A surface made largely of β-strands poses a mixed chemical problem: a partner must cover exposed aromatic side chains while accommodating the polar groups and backbone edges between them. Rat beta-microseminoprotein presented such a site to an antibody Fv. All structures described here, and all verdicts on whether a mutation strengthened, weakened or preserved binding, were computed rather than measured.

The target sequence: ACSIQRLKRLPNEKSDECTDVDGGKHVLNTYWQKNCEWCFCEKTAITCCTKTLIPVSYDKKRCQRQFHSENCTYSVVERTNPGKTCPVNGWTI

The starting Fv, numbered sequentially along each chain: VH: QVQLVQSGAEVKKPGASVKVSCKAFGYTFTSYFIHWVRQAPGQGLEWVGWIQPDDGDTNYAQKFQGRVTMTRDTSISTAYMELSRLRSDDTAVYYCARFYFGRLSFDIWGQGTMVTVSS VL: DIQMTQSPSSVSASVGDRVTIACRASESIDNFLNWYQQRPGKAPQLLIYAASTLHSGVPSRFSGSGSGTDFTLTINSLQPEDFATYYCQQGSLNLGTFGGGTKLEIK

Folding the sequences together gives this model.
Amino acid sequence: ACSIQRLKRLPNEKSDECTDVDGGKHVLNTYWQKNCEWCFCEKTAITCCTKTLIPVSYDKKRCQRQFHSENCTYSVVERTNPGKTCPVNGWTI
Amino acid sequence: QVQLVQSGAEVKKPGASVKVSCKAFGYTFTSYFIHWVRQAPGQGLEWVGWIQPDDGDTNYAQKFQGRVTMTRDTSISTAYMELSRLRSDDTAVYYCARFYFGRLSFDIWGQGTMVTVSS
Amino acid sequence: DIQMTQSPSSVSASVGDRVTIACRASESIDNFLNWYQQRPGKAPQLLIYAASTLHSGVPSRFSGSGSGTDFTLTINSLQPEDFATYYCQQGSLNLGTFGGGTKLEIK
């Protein structure tokens, strides 16, 4: 999924930077990664998209999803045997 | 002039691998994501994955996980897509496309590379 | 997965006609919707991004509208060079889901 943060600027303010919601400063027309998202600074907005595919269609009684922050991925495994993967029939972005 | 130029057509046997190149001209290669999109004969467009050329980060469609590898060489402004364990339903035209993140769209496309997988 | 459904799958029209092509998303995608034109034997080309914004160099006879789940591409005063297949696409970093395409044939 992607989100857009519209930037509000003071009258007569010139800016070659974006300030994100956490106070971080970023140069116009550059990228950064944060929290498994790629973000991009434009004059009027910050656009962020997750790089993580999220499993949404699987047997929720027998299986659970497991997040791996080291590579920003999910796996879906059996609740009683986490070493065994489950079929995933649908993902969202 | 801004363009993406791809390597020539390939004919492969099932089980082989293919590596397609995509050379960028006329813009800063590391400033845009490169996506790969394929099109089987007479069919629609199918997303394969992307590479961020600056740091080499990649992401692949689930269908291609474990069979596709995307790389780049920034010294020659070239992206690569390698697809392994080929089968007949991998026959398609493979496009590279420049992704403009601020518009979430593919604004420049390569000419396409036909990959034919047949015995 | 978000499914993108285009209709019609093909349309026949005359030069000068107004043609409308529909695209429906299975879930709301706000205005993150692109349109591409693909002429036979050629790569796709961007026409419209953000549902309604024309890409640079695209003739003004093309327009896009819609938000949420229902989108349209309109060609006013169809020209011979508009003979092509048109694809909608959810604008996203991952899984850029394409519609099935609409082939426009000029009578």

In the starting model, the heavy chain gathered around target Y31, W38 and F40, while the light chain reached target C2 and I4, the loop around L53, and the C-terminal residues. This design was the current lead at the outset, and each mutant was made from and compared with the lead of its time.

Mutating D to V at heavy position 57 gave a large predicted loss. The aspartate had formed a hydrogen bond with target W38 and a salt bridge with target K51. Valine's side chain can do neither, which plausibly explains why the mutant could not be placed reliably on the target.

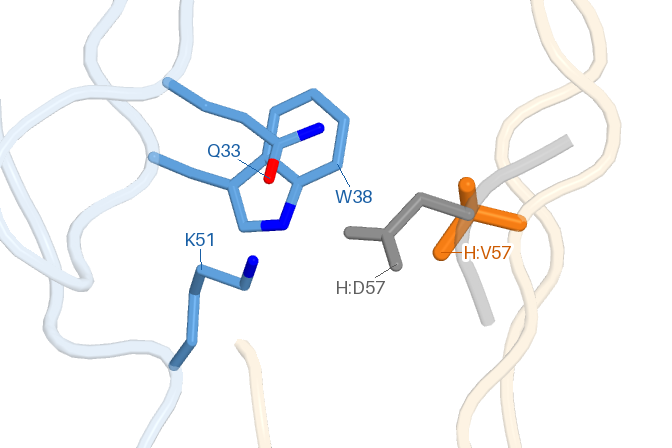
Heavy D to V at position 57 is shown with target Q33, W38 and K51, with the old side chain gray, the new one orange and target residues blue. In every panel, a dashed line is a polar contact in that particular model; the text follows the consensus of the predictions, so the two can differ.

N to R at light position 94 was predicted to diminish binding sharply. The asparagine had hydrogen-bonded to the backbone of target T50 and rested against target L53 and I93. The mutant's orientation was uncertain, but a long cation probably suited this hydrophobic spot poorly.

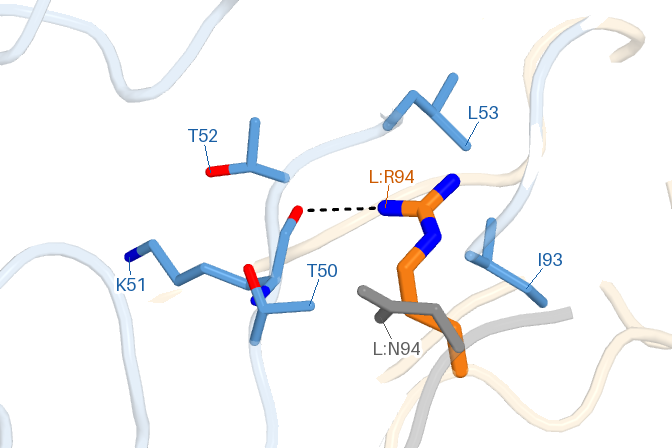
Light N to R at position 94 is shown with target T50, K51, T52, L53 and I93.

A mutant combining L to F at heavy position 104, Q to L at light position 90 and S to W at light position 92 was less likely to bind, by the model. Heavy L104 had lain against target C2 and T47, whereas the two light residues had only grazed the target. Crowding by the new rings was possible, but no dependable structure emerged to show it.

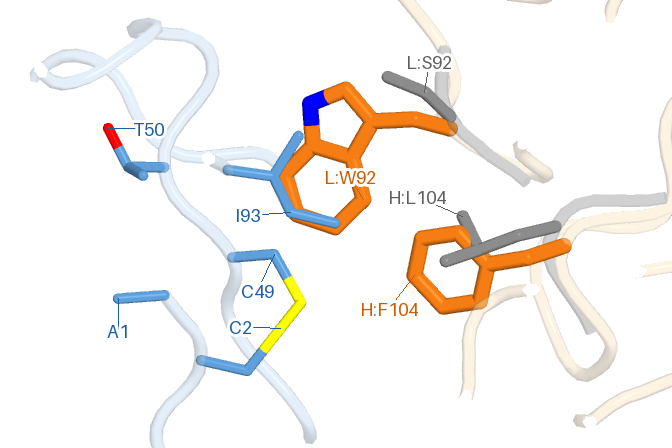
Light S to W at position 92 and heavy L to F at position 104 appear near target C2, C49 and I93, with the old binder overlaid on the new pose.

D to H at heavy position 57, with S to V at light position 92, was predicted to be severely damaging. The modelled complex was unreliable. Removing the carboxylate that engaged target W38 and K51 was again a likely cause, although the valine could have contributed.

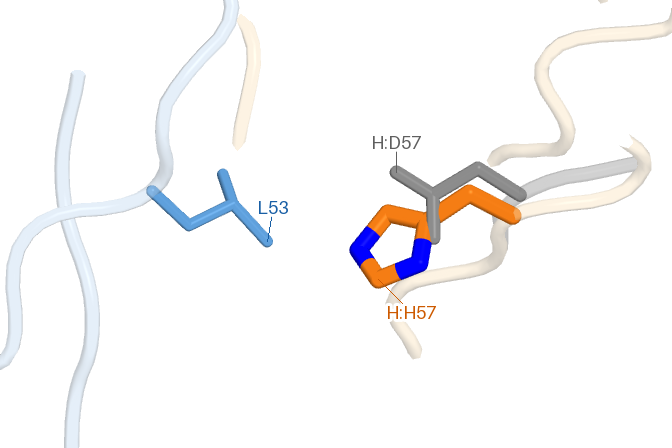
Heavy D to H at position 57 appears near target L53, with the old binder overlaid on the new pose.

Two heavy mutations, S to D at position 31 and Y to H at position 100, were together predicted to be harmful. Position 31 kept its backbone hydrogen bond to target Y31, but the histidine gave up the tyrosine's packing against target F40 and merely brushed E42. Heavy D55 also lost its bond to target Q33, and new contacts elsewhere apparently did not compensate.

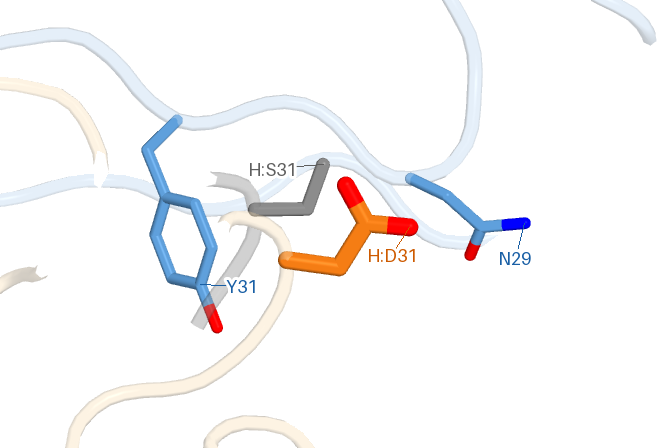
Heavy S to D at position 31 is shown with target N29 and Y31.

On its own, S to Y at light position 92 produced a large predicted loss. The serine had scarcely met target C2 and I93, yet the tyrosine mutant had no well-defined binding mode. A residue with little contact may still have little room to grow.

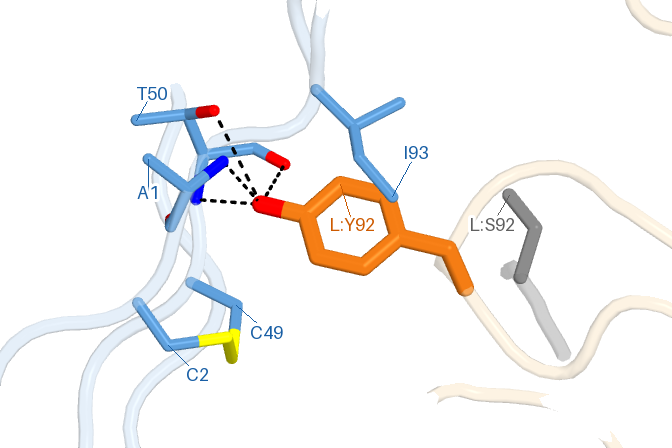
Light S to Y at position 92 appears near target C2, C49 and I93, with the old binder overlaid on the new pose.

W to Y at heavy position 50, F to M at heavy position 101 and N to I at light position 94 were jointly predicted to boost binding, and this mutant became the current lead. Heavy Y50 hydrogen-bonded to target W38, which the tryptophan had only skimmed. The flexible methionine kept the phenylalanine's contacts with target Y31, W38, F40, T47 and C49 and added C39 and C48. Light I94 gave up the bond to target T50 and lay against target K51 and I93. This mutant alone could not apportion the credit.

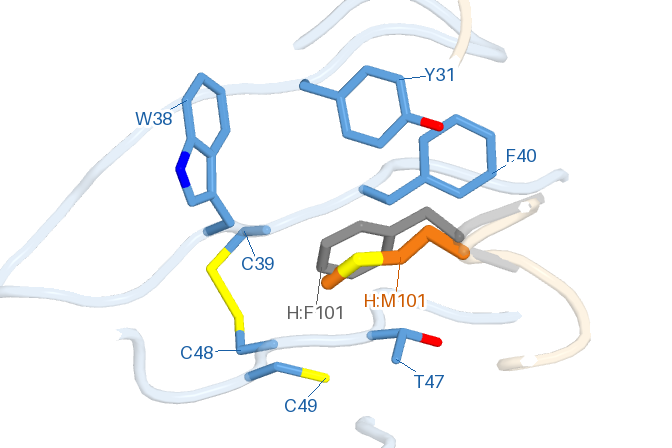
Heavy F to M at position 101 is shown with target Y31, W38, C39, F40, T47, C48 and C49.

Reverting Y to W at heavy position 50 and I to N at light position 94 gave a predicted loss. The tyrosine's hydrogen bond to target W38 disappeared, while the asparagine regained the target T50 backbone but left K51. Heavy M101 was thus insufficient to sustain the whole gain.

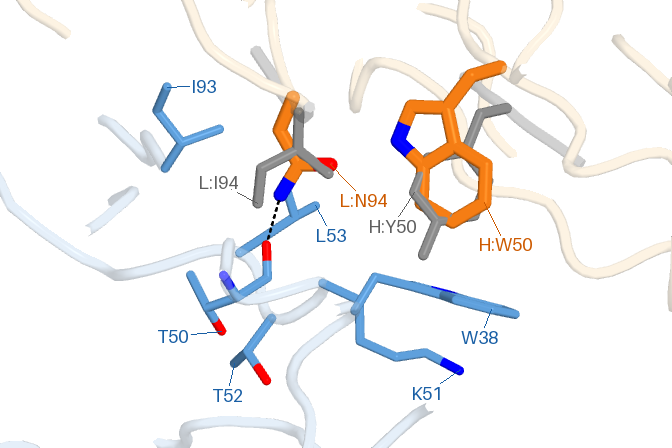
Light I to N at position 94 and heavy Y to W at position 50 are shown with target W38, T50, K51 and I93.

S to T at heavy position 31 was predicted to be slightly helpful and was carried forward. Both residues bonded to target Y31 through their backbone, so the contacts did not explain the difference.

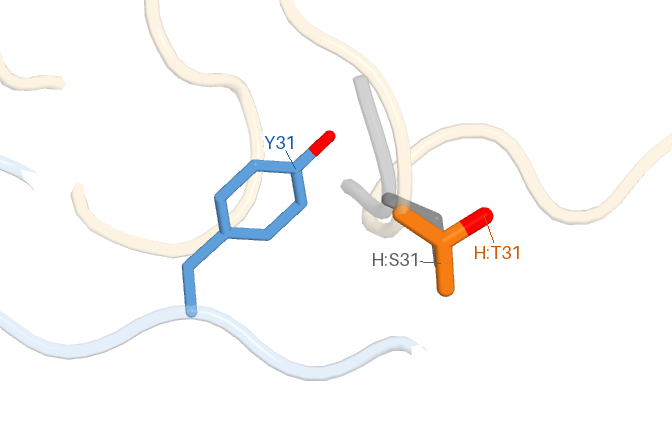
Heavy S to T at position 31 is shown with target Y31.

The heavy pair Q to L at position 52 and G to S at position 102 was predicted to diminish binding. Locally, both added contacts: the leucine reached target Y31 as well as W38, and the serine pressed against target F40 and hydrogen-bonded to E42. However, heavy Y50 and D55 lost their bonds to target W38 and Q33, and heavy Y100 left target F40. The cost to these neighbours may have outweighed the additions.

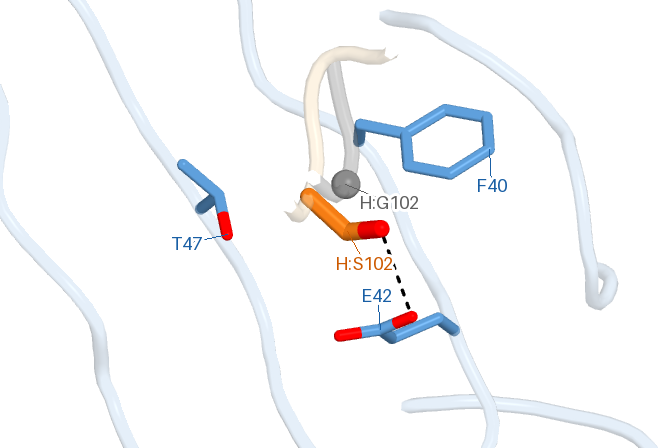
Heavy G to S at position 102 is shown with target F40, E42 and T47.

Reverting Y to W at heavy position 50, M to F at heavy position 101 and I to N at light position 94 was predicted to be damaging. The tryptophan touched target W38 without a hydrogen bond, and the phenylalanine missed target C39. The asparagine bonded to the backbone of target T50 and K51, evidently without making up the deficit.

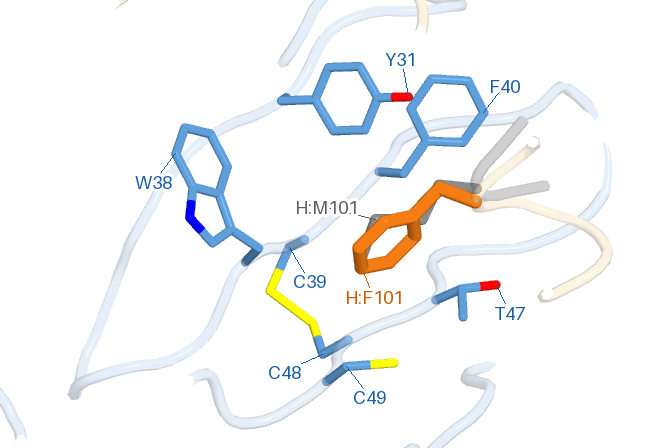
Heavy M to F at position 101 is shown with target Y31, W38, C39, F40, T47, C48 and C49.

With L to W at heavy position 104 and I to L at light position 94, the Fv was much less likely to bind, by the model. The old residues had covered target C2 and target K51, L53 and I93, respectively, and the mutant could not be positioned with confidence. The indole's bulk, the altered branching at position 94, or both may have been responsible.

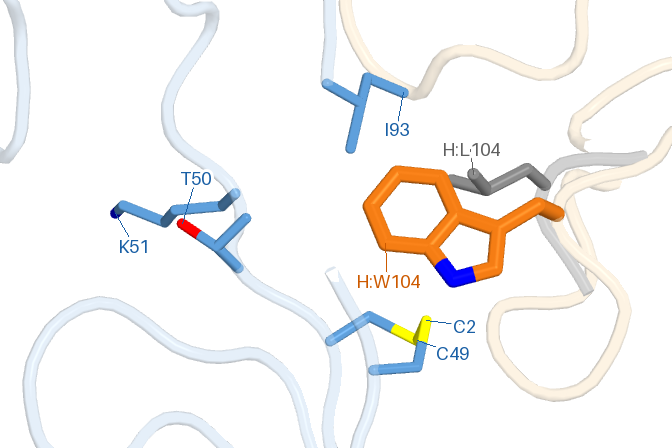
Heavy L to W at position 104 appears near target C2, C49 and I93, with the old binder overlaid on the new pose.

I to N at light position 94, made alone, gave a predicted loss. The asparagine recovered its bond to the target T50 backbone and still touched I93, but no longer covered K51 or L53. Heavy Y50 also lost its bond to target W38. This comparison isolated a benefit of isoleucine and suggested that well-fitted nonpolar packing was worth more here than the hydrogen bond.

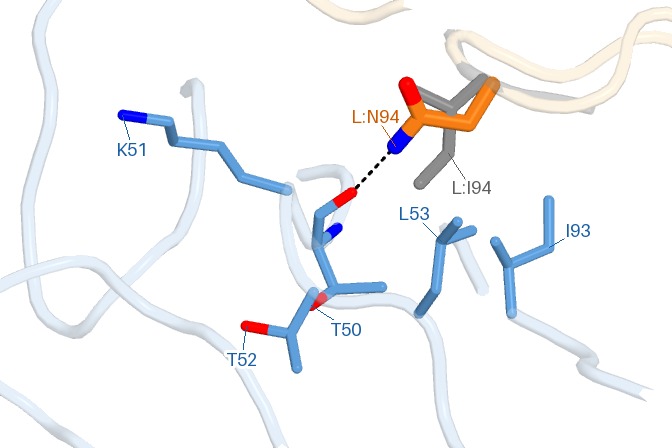
Light I to N at position 94 is shown with target T50, K51, T52, L53 and I93.

T to S at heavy position 31, combined with F to Y at light position 32, was predicted to be very harmful. Each new residue added a hydrogen bond to the target backbone, at N29 and C2 respectively. But the phenylalanine's packing against target C2 and I4 vanished, as did contacts made by heavy D55 and N59. Since serine and threonine had differed only slightly before, the tyrosine was the likelier cause.

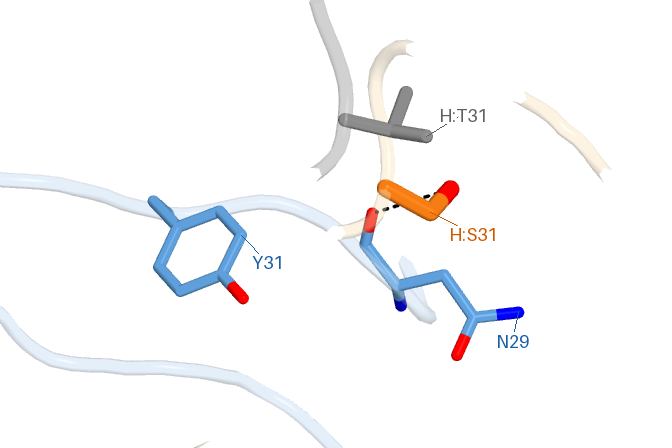
Heavy T to S at position 31 is shown with target N29 and Y31.

Q to H at heavy position 52, with M to F at heavy position 101, gave a slight predicted gain, and both entered the current lead. The histidine lay against target W38, as the glutamine had. The phenylalanine retained the target's aromatic cluster but lost C39 and C48, and some contacts elsewhere also lapsed. These changes offered no clear reason for the gain.

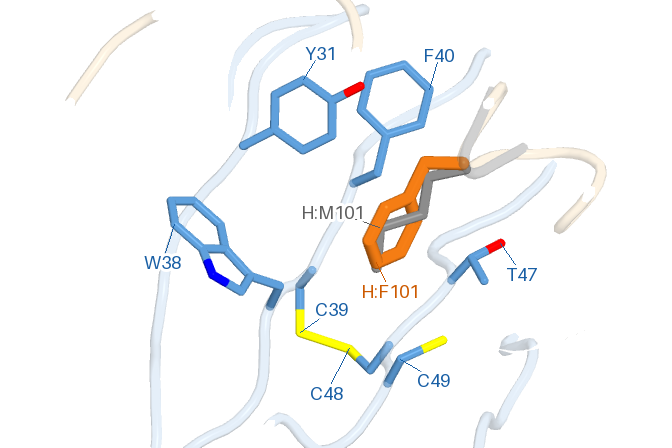
Heavy M to F at position 101 is shown among target Y31, W38, C39, F40, T47, C48 and C49.

F to H at light position 32 was predicted to diminish binding. The smaller, more polar ring kept target C2 but no longer reached I4. Together with the tyrosine mutant, this suggested that the patch preferred a wholly nonpolar ring.

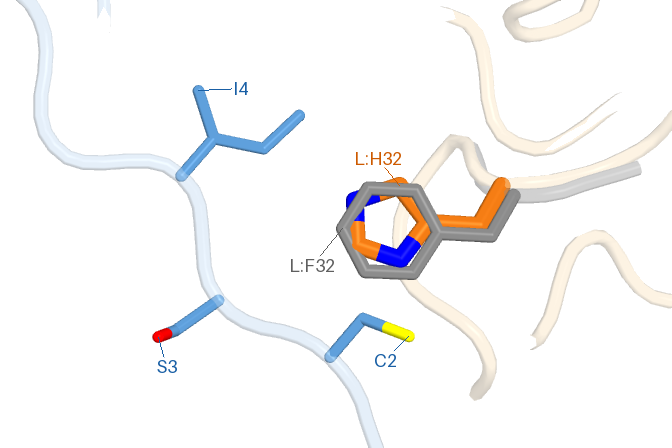
Light F to H at position 32 is shown with target C2, S3 and I4.

G to L at light position 96 was predicted to be slightly advantageous and was retained. Neither residue made lasting contact with the target, so the effect was presumably indirect, perhaps through restraint of the loop. Heavy Q62 and light E27 gained hydrogen bonds to target W91 and T92, while heavy N59 lost its bond to the target K51 backbone.

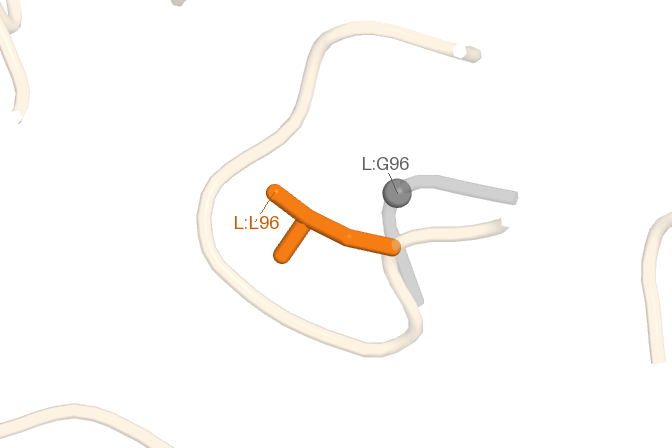
Light G to L at position 96 is shown with no target residue near enough to draw.

D to I at heavy position 57 brought a large predicted loss. The aspartate had touched and hydrogen-bonded to target W38 while pairing with K51, and without it no reliable complex was found. As with valine, hydrocarbon apparently could not stand in for the carboxylate.

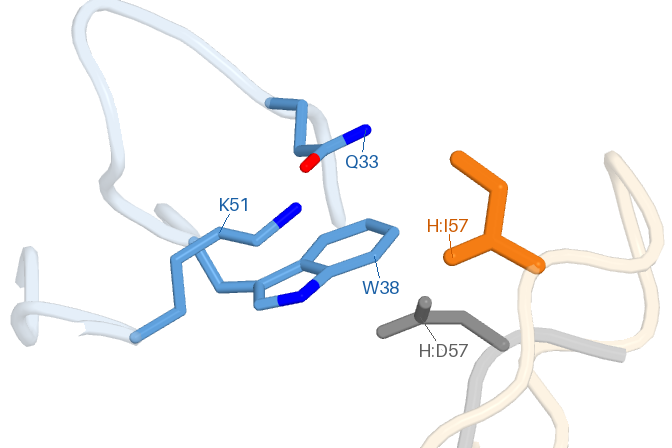
Heavy D to I at position 57 is shown with target Q33, W38 and K51.

The best design overall carried heavy T31, Y50 and H52 and light I94 and L96, with heavy position 101 back at phenylalanine. It represented a large predicted gain over the start, and its interface was modelled with moderate confidence.

Its sequence: VH: QVQLVQSGAEVKKPGASVKVSCKAFGYTFTTYFIHWVRQAPGQGLEWVGYIHPDDGDTNYAQKFQGRVTMTRDTSISTAYMELSRLRSDDTAVYYCARFYFGRLSFDIWGQGTMVTVSS VL: DIQMTQSPSSVSASVGDRVTIACRASESIDNFLNWYQQRPGKAPQLLIYAASTLHSGVPSRFSGSGSGTDFTLTINSLQPEDFATYYCQQGSLILLTFGGGTKLEIK

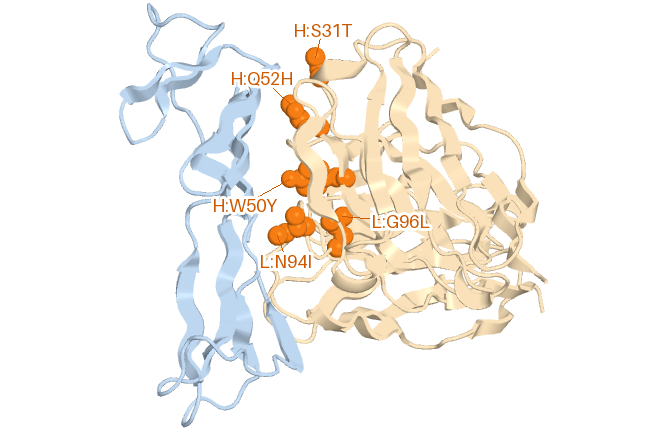
The whole final complex is shown with the target pale blue, the binder pale orange and the side chains that differ from the start as orange spheres.

The predictions favored a binder that surrounded target W38 and its aromatic neighbours. The clearest requirement was aspartate at heavy position 57, bridging target W38 and K51. Around it lay the rings of heavy F33 and H52, a hydrogen-bonding tyrosine at heavy 50, and phenylalanine or methionine at heavy 101, although none of these was tested alone. On the light chain, the predictions favored phenylalanine at 32 against target C2 and I4, and isoleucine at 94 against target K51, L53 and I93. Threonine at heavy 31 and leucine at light 96 were small refinements.

They argued against removing the charge at heavy 57, against more polar residues at light 32 or 94, and against a large ring at light 92 or, less certainly, heavy 104. An added hydrogen bond was generally a poor predicted bargain when it displaced existing packing.